# Substitutions in an antibody Fv against a bacterial YcfA family protein

Target, a YcfA family protein or one domain of it: MFLAKYVTLSVTEIPPVQRSGSMKVREVINRLETDGWYLARTKGSHRQFKHPDKTGTVTVSGKPNVDVPIGTLKNIWRQAQLEEE

Starting Fv: VH: DVQLQESGPSLVKPSQTLSLTCSVTGDLVSTGYWSWIRKFPGNRLEYMGYVRTDGSATYNPSLKSRISITRDTSKNQYYLDLNSVTTEDTATYYCANGALNYWGQGTLVTVSA VL: DIVLTQSPATLSVTPGNSVSLSCRASQSVGQILHWYQQKSHESPRLLIKAASDLNSGIPSRFSGSGSGTDFTLSINSVETEDFGMYFCQQWEGFPTTFGGGTKLEIK

Computed backbone of the complex, before any changes:
């Protein structure tokens, strides 16, 4: 049996994250870059990405090793036209 | 992390089709954009094109009558076909991810009789 | 296509000295100008994204500046591992294009 069931157990017995997995800023950027988003502009910790094929921009903020809140993450995926976490 | 590796012949005769494979590990070809780039003798780099998540491709207009980029998601590979090559197609060929921040090691292809 | 012109073509430097490499675009690319290093028989290594954003794992002696048409890559106190080719790349327009390169060599 997988050790992974200890991770899923944390939802019911521990007051922790109900959300499946969190992503670091670094990991979000990596996913965008695999999809072809490239950094177009930086101002402070704000990064604006563009895509050769997709319209609009995606903004990702924060230091690379910081967790992205789930609401922010969902908005990033929507901007990137990626409907996954 | 993501790793890319080019493979294919190192020598192609003029008028033939140059065919290369990029094998990808650490990410899924099906969920990303993937590119081919070449470097000519004399260090000139040329972007060749990319394949999308739906399997369709966009090509550099300088090549579009001769180039095809395709993929096989079951093998986690994507491919370059360049038709009707001449000696001017002699170059090192690279595969790379969509944002061009991960590159393969490159493979030299010489076009010679 | 947007043409990127790099100068000088070759730059000879004694380790410990600082250098600047130029990239000029034929039209504005905003900040969408990236810098790569390529050593003999290696793949290109991304150094700088979007004119000035240092890529992860790149030493802080590398820096980039500029916007629009004029861009500079600076290396403070060149080290022996820094010798090789340097390319700029733009993605404001399709196709993405690269400069002709600057060779950094030991003086």
């Amino acid at each position: 049996m997988f050790l992974a069931k200890y991770v899923t157990l944390s939802v019911t017995e521990i007051p922790p994250v109900q959300r499946s997995g969190s992503m670091k800023v670094r990991e979000v950027i990596n996913r965008l870059e695999t999809d072809g988003w490239y950094l177009a502009r930086t101002k402070g910790s704000h990064r604006q990405f563009k895509h050769p094929d997709k319209t609009g921009t995606v903004t990702v903020s924060g230091k690379p090793n910081v967790d992205v809140p789930i609401g922010t993450l969902k908005n990033i995926w929507r901007q990137a036209q990626l409907e996954e976490e | 992390d993501v790793q890319l590796q080019e493979s294919g012949p190192s020598l192609v005769k003029p008028s033939q089709t140059l065919s290369l494979t990029c094998s990808v590990t650490g990410d899924l070809v099906s969920t990303g954009y993937w590119s081919w780039i070449r470097k000519f003798p004399g260090n000139r780099l040329e972007y060749m094109g990319y394949v999308r998540t739906d399997g369709s491709a966009t090509y550099n207009p300088s090549l579009k009558s001769r180039i095809s980029i395709t993929r096989d998601t079951s093998k986690n590979q994507y491919y370059l076909d360049l038709n009707s090559v001449t000696t001017e197609d002699t170059a090192t060929y690279y595969c790379a991810n969509g944002a061009l921040n991960y590159w393969g090691q490159g493979t030299l292809v010489t076009v010679s009789a | 296509d947007i043409v990127l012109t790099q100068s000088p073509a070759t730059l000879s430097v004694t380790p410990g000295n600082s250098v600047s490499l130029s990239c000029r675009a034929s039209q504005s690319v905003g900040q969408i100008l990236h810098w790569y290093q390529q050593k003999s028989h290696e793949s290109p290594r991304l150094l700088i994204k979007a004119a000035s954003d240092l890529n992860s794992g790149i030493p802080s002696r590398f820096s980039g500046s500029g916007s629009g048409t004029d861009f500079t890559l600076s290396i403070n106190s060149v080290e022996t591992e820094d010798f090789g080719m340097y390319f700029c790349q733009q993605w404001e327009g399709f196709p993405t294009t690269f400069g002709g390169g600057t060779k950094l060599e030991i003086k």

The site spans a target helix bearing E33 and T34, a strand running from Y38 to T42, and a loop containing H51, P52 and D53. Initially, heavy-chain residues meet mostly the helix and loop, and light-chain residues mostly the strand. Numbering is sequential along each chain.

All structures and binding effects here are computed, not measured. Each trial modifies the best design so far, the incumbent, and is compared with it.

## Trial 1

With heavy-chain G98→H in CDR-H3, predicted affinity falls. The glycine only grazes target E33, T34 and G36, whereas histidine packs against G36 and P52. The pose shifts, and heavy-chain A99 loses its backbone hydrogen bond to target E33 and its packing on Y38. The ring may be too bulky here.

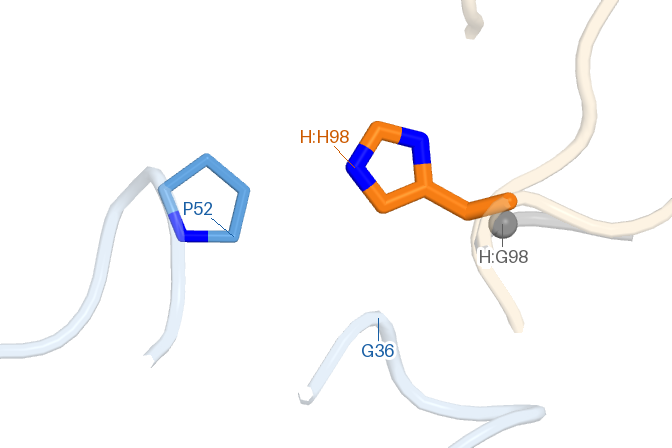
Heavy-chain G98→H near target G36 and P52, with the old binder overlaid on the new pose: old side chain gray, new orange, target residues blue. Only one of the repeated predictions is pictured each time, with dashes for its possible hydrogen bonds; a bond that most other predictions lack is treated as absent in the text.

## Trial 2

Heavy-chain G98→S against the incumbent is a predicted tie. Serine just brushes target G36. The same heavy-chain A99 contacts disappear, so histidine's penalty probably owes more to its size than to those losses. Glycine stays.

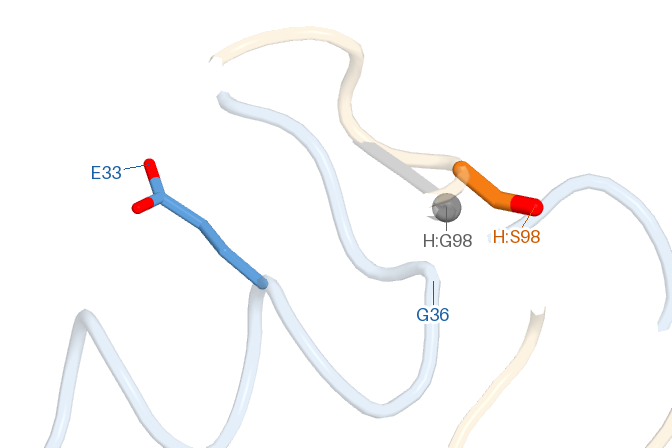
Heavy-chain G98→S with target E33 and G36.

## Trial 3

When light-chain D53→I is applied in CDR-L2, binding is expected to weaken. Isoleucine keeps the packing on target L39 and adds T42, so the contacts do not explain the decline. Aspartate's charge may suit a surface near target R47.

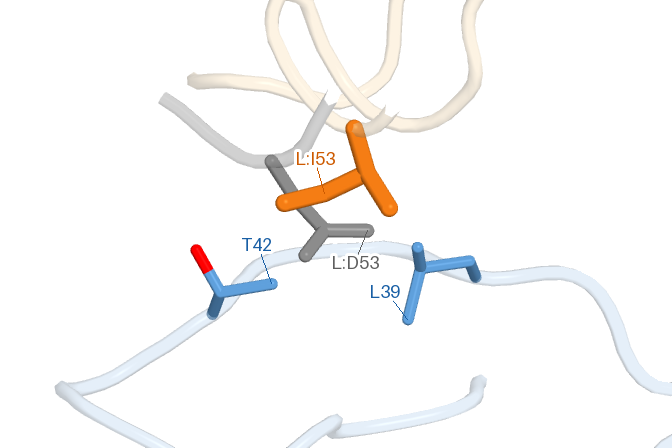
Light-chain D53→I with target L39 and T42.

## Trial 4

Together, heavy-chain Y33→H and light-chain I32→D are a large predicted setback. Tyrosine had hydrogen-bonded to target T34 and D53, and isoleucine had packed on Y38 and A40. The variant has no reliable pose. A charge against that nonpolar patch could be costly, but neither substitution is isolated.

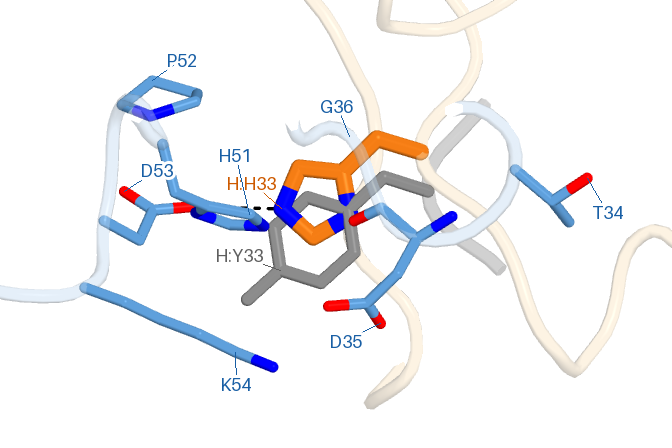
Heavy-chain Y33→H with target T34 to G36 and H51 to K54.

## Trial 5

Heavy-chain T31→K in CDR-H1 brings a predicted gain in complex formation. Both residues hydrogen-bond through the backbone to target R31, and no new contact accounts for the gain. The K31 variant becomes the incumbent.

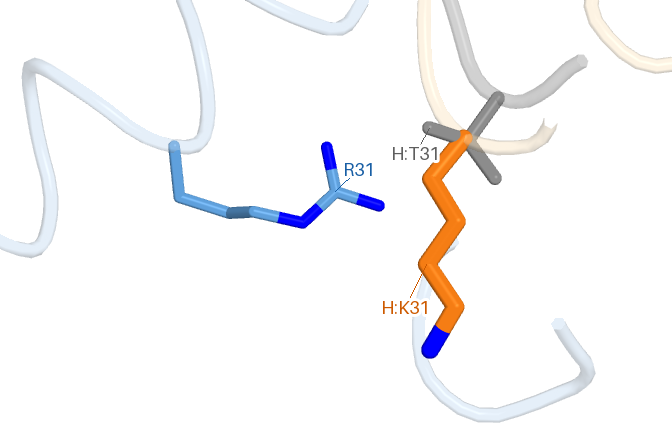
Heavy-chain T31→K with target R31.

## Trial 6

With heavy-chain K31→S and light-chain W91→L, predicted affinity drops. Their backbone bonds to target R31 and Y38 survive. Leucine, however, packs only on Y38, where tryptophan also reached P52, and heavy-chain A99 loses its own Y38 contact. The broad indole may matter, though giving up the lysine could also contribute.

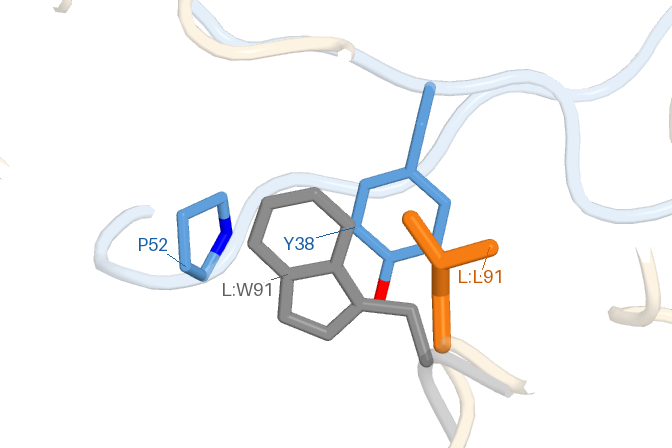
Light-chain W91→L with target Y38 and P52.

## Trial 7

Comparing heavy-chain G32→E with the incumbent, predicted binding favors the incumbent by a wide margin. This CDR-H1 glycine skims target T34 and D35, and the glutamate variant cannot be placed with confidence. Crowding, repulsion from D35 or a strained loop could each be responsible.

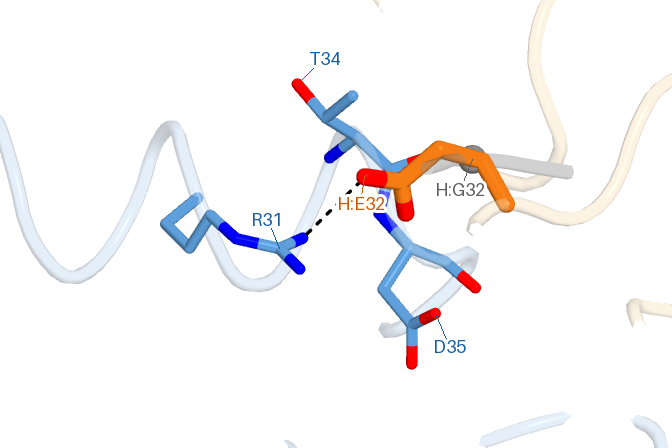
Heavy-chain G32→E with target R31, T34 and D35.

## Trial 8

When heavy-chain L28→W and light-chain A50→L are applied, binding is predicted to weaken sharply. The heavy-chain leucine had no stable target contact, while the alanine sat against target L39 and A40. No dependable pose emerges. Leucine may crowd the strand, although the tryptophan could instead disturb CDR-H1.

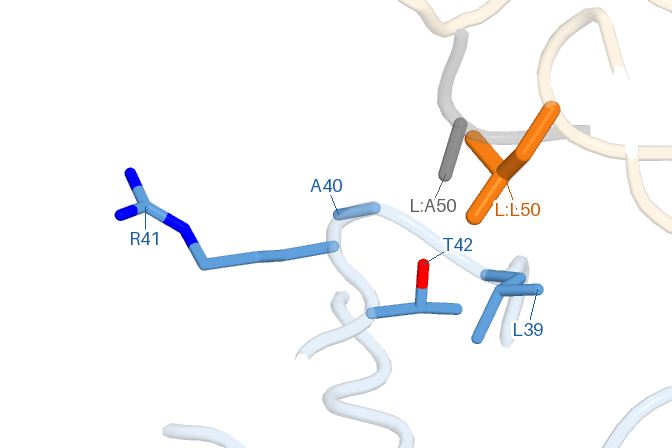
Light-chain A50→L with target L39, A40, R41 and T42.

## Trial 9

Heavy-chain R52→Y with light-chain K49→W is a major setback for predicted binding. The CDR-H2 arginine formed a salt bridge with target D53, and the framework lysine one with E33. Neutral rings can replace neither charge, which plausibly explains why the complex no longer has a convincing pose.

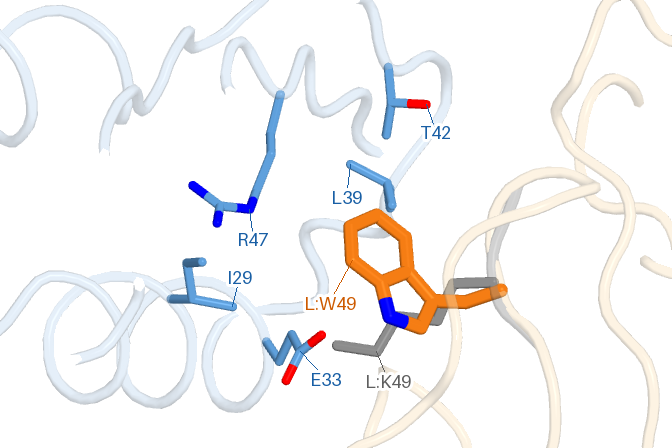
Light-chain K49→W, overlaid on the earlier pose, with target I29, E33, L39, T42 and R47.

## Trial 10

For complex formation, heavy-chain Y33→F and A99→V mean a large predicted loss. Phenylalanine retains tyrosine's packing but lacks the hydroxyl that bonded to target D53. Valine adds contact with G36 and W37 while losing alanine's backbone bond to E33. Extra packing apparently fails to compensate, and either substitution could be the cause.

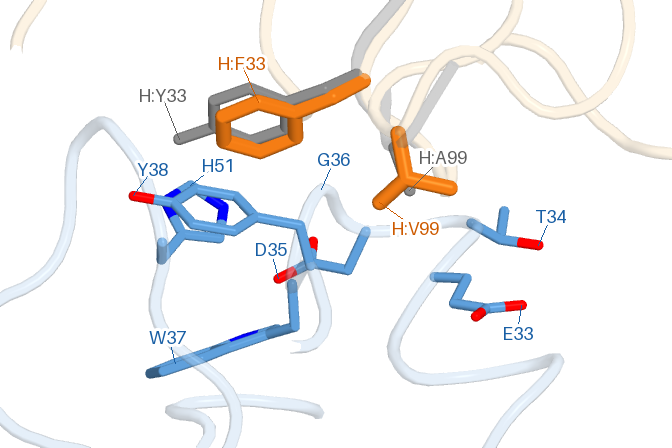
Heavy-chain Y33→F and A99→V with target E33 to Y38 and H51.

## Trial 11

With heavy-chain Y33→L and N97→H, predicted affinity rises. Leucine gives up tyrosine's hydrogen bonds to target T34 and D53 and packs on G36, H51 and P52. Histidine rests on T34, which asparagine scarcely reached.

Elsewhere, heavy-chain Y102 gains a hydrogen bond to target N30 and packing on T34, while heavy-chain D27 and N101 lose their bonds to T34 and E33. The rearranged packing seems to outweigh the lost bonds, so tyrosine's hydroxyl is dispensable in this setting. Both substitutions are kept, with no way to divide the credit.

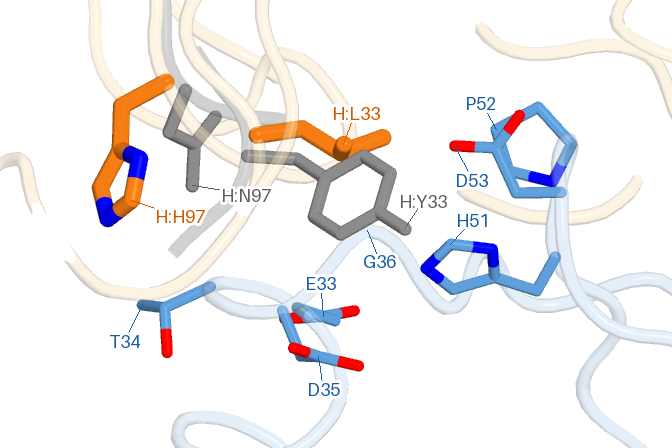
Heavy-chain Y33→L and N97→H with target E33 to G36 and H51 to D53.

## Trial 12

Heavy-chain Y50→R plus light-chain F94→Q has the predicted advantage over the incumbent. Arginine still packs on target P52 and replaces tyrosine's hydrogen bond to D53 with a salt bridge, joining heavy-chain R52 at that carboxylate. In CDR-L3, glutamine hydrogen-bonds to the P52 backbone, where phenylalanine had no lasting contact. Either could help, and the pair is carried forward.

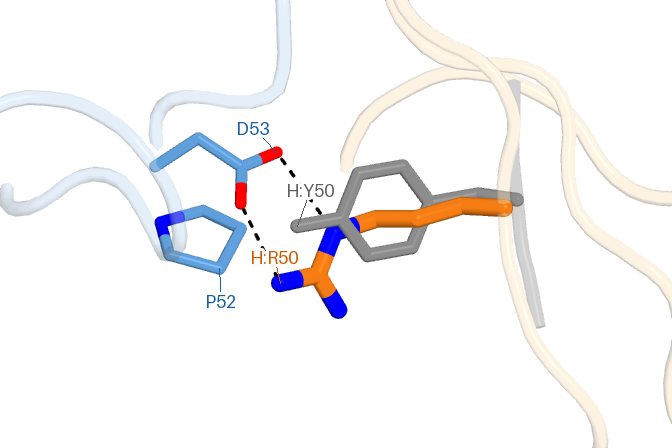
Heavy-chain Y50→R with target P52 and D53.

## Trial 13

When heavy-chain L33→W and light-chain I32→L are applied, modelled binding weakens. Tryptophan restores the hydrogen bonds to target T34 and D53, and the light-chain leucine keeps isoleucine's packing on Y38 and A40. However, heavy-chain R50 loses packing on target P52, heavy-chain A99 on E33, and light-chain Q31 on R41. The new shapes may unsettle neighboring contacts.

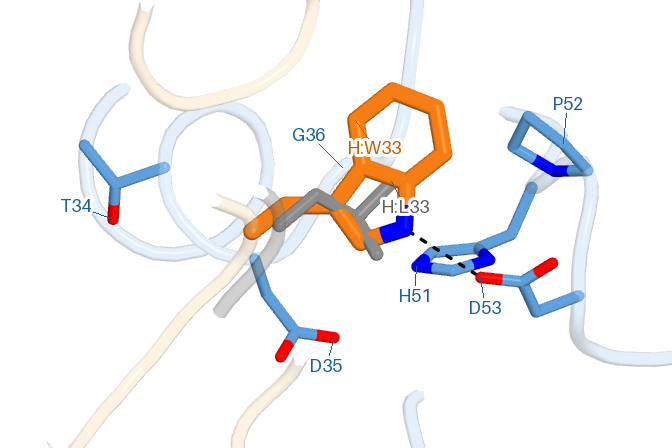
Heavy-chain L33→W with target T34 to G36 and H51 to D53.

## Trial 14

Introduced together, heavy-chain G32→K and A99→G are a severe predicted setback. Lysine packs on target T34 but brings its positive charge close to R31. Glycine forfeits alanine's packing on E33 and Y38 and its backbone bond to E33. Variants with either charge at position 32 now fare badly, suggesting a need for glycine, though the lost alanine clouds this case.

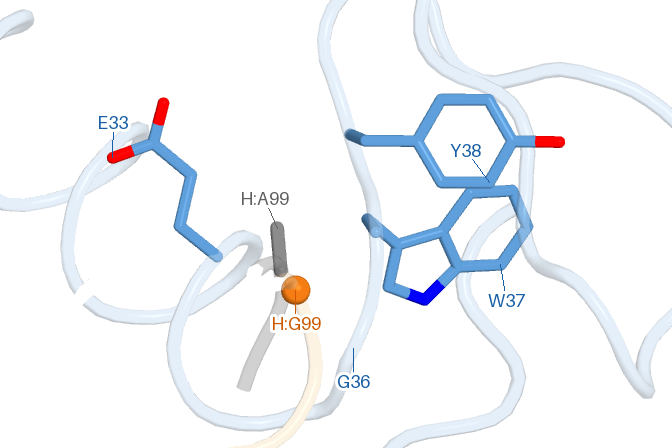
Heavy-chain A99→G with target E33, G36, W37 and Y38.

## Trial 15

Heavy-chain G98→H with A99→H gives a large predicted loss in complex formation. H98 hydrogen-bonds to the target backbone at N30 and T34, and H99 at G36. Yet alanine's backbone bond to E33 goes, as does the bond from heavy-chain Y102 to N30. As in trial 1, this turn seems poorly suited to bulk.

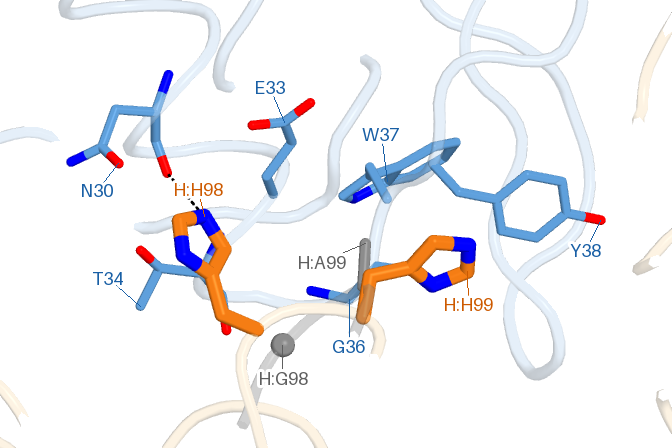
Heavy-chain G98→H and A99→H with target N30, E33, T34 and G36 to Y38.

## Trial 16

With heavy-chain Y102→L and light-chain Q31→I, predicted affinity falls steeply. Leucine keeps neither tyrosine's hydrogen bond to target N30 nor its packing on T34. Isoleucine packs on A40 and R41 but cannot reproduce glutamine's bond to the T42 backbone. Both remove polar groups that had partners, and their separate costs are unknown.

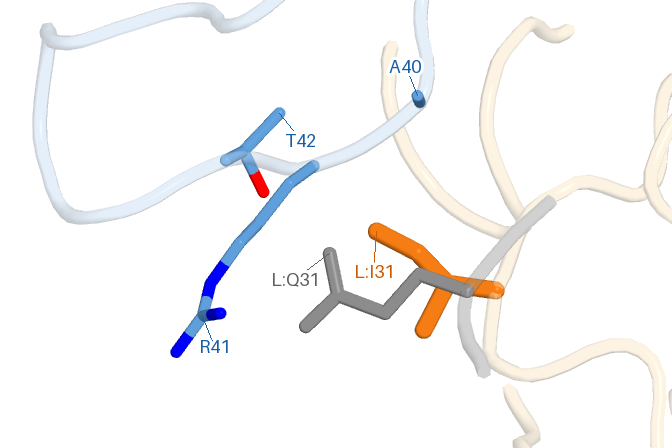
Light-chain Q31→I with target A40, R41 and T42.

## Trial 17

Set against heavy-chain R52→Y plus light-chain I32→F, the incumbent is far ahead in predicted binding. The variant's pose is unresolved. Tyrosine removes a salt bridge to target D53, and phenylalanine may be too large for isoleucine's place on Y38 and A40. Both trials containing R52→Y fare badly, which implicates it without isolating it.

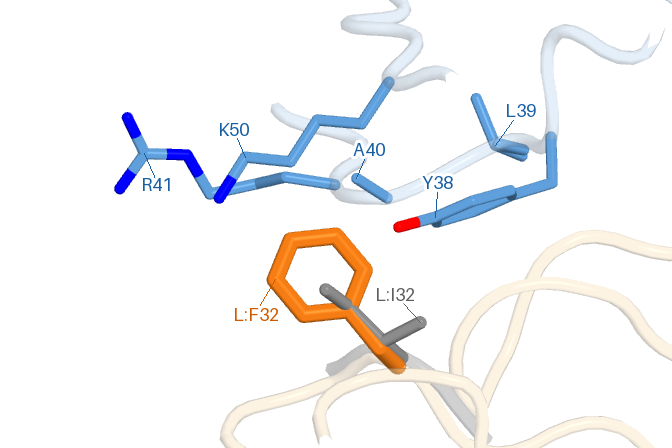
Light-chain I32→F, overlaid on the earlier pose, with target Y38 to R41 and K50.

## Trial 18

When light-chain A50→S is applied, binding is expected to stay about the same. Serine preserves alanine's packing on target L39 and adds hydrogen bonds to the A40 and R41 backbone. These may only repay the cost of taking a hydroxyl out of water. Alanine stays.

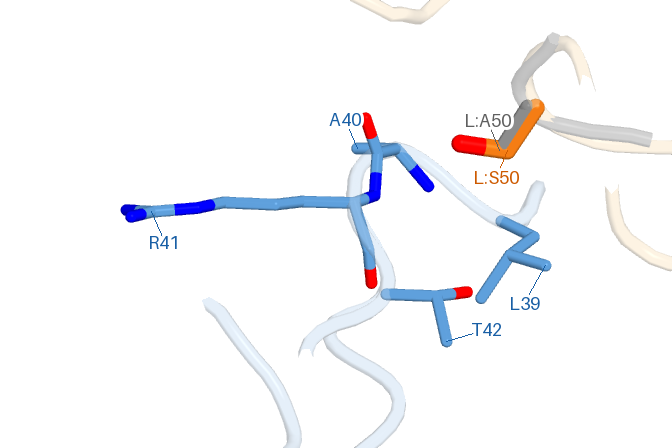
Light-chain A50→S with target L39, A40, R41 and T42.

## What this target wants from a binder

The best design comes from trial 12 and carries heavy-chain T31→K, Y33→L, Y50→R and N97→H with light-chain F94→Q. Its predicted binding is far better than the starting Fv's, and its interface is modelled with confidence.

Final Fv: VH: DVQLQESGPSLVKPSQTLSLTCSVTGDLVSKGLWSWIRKFPGNRLEYMGRVRTDGSATYNPSLKSRISITRDTSKNQYYLDLNSVTTEDTATYYCAHGALNYWGQGTLVTVSA VL: DIVLTQSPATLSVTPGNSVSLSCRASQSVGQILHWYQQKSHESPRLLIKAASDLNSGIPSRFSGSGSGTDFTLSINSVETEDFGMYFCQQWEGQPTTFGGGTKLEIK

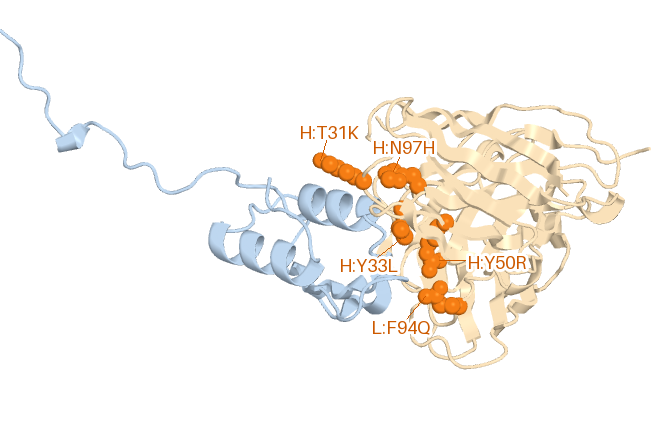
The final complex, with the target pale blue, the binder pale orange and side chains that differ from the start as orange spheres.

The predictions favor complementary charges: heavy-chain R50 and R52 at target D53, light-chain K49 at E33, and light-chain D53 at R47. They also favor heavy-chain K31, for reasons the contacts leave open.

Packing in the favored design comes from heavy-chain L33 on target G36, H51 and P52, heavy-chain H97 and Y102 on T34, light-chain I32 on Y38 and A40, and light-chain W91 on Y38 and P52. Polar side chains supply hydrogen bonds from heavy-chain Y102 to target N30, and from light-chain Q31 and Q94 to the T42 and P52 backbone. Most of these preferences rest on paired substitutions.

Close to the target, the predictions favor small residues: glycine at heavy-chain 32, glycine or serine at 98, alanine at 99, and alanine or serine at light-chain 50. They argue against adding bulk there, removing paired charges, or assuming that extra contacts will raise predicted affinity.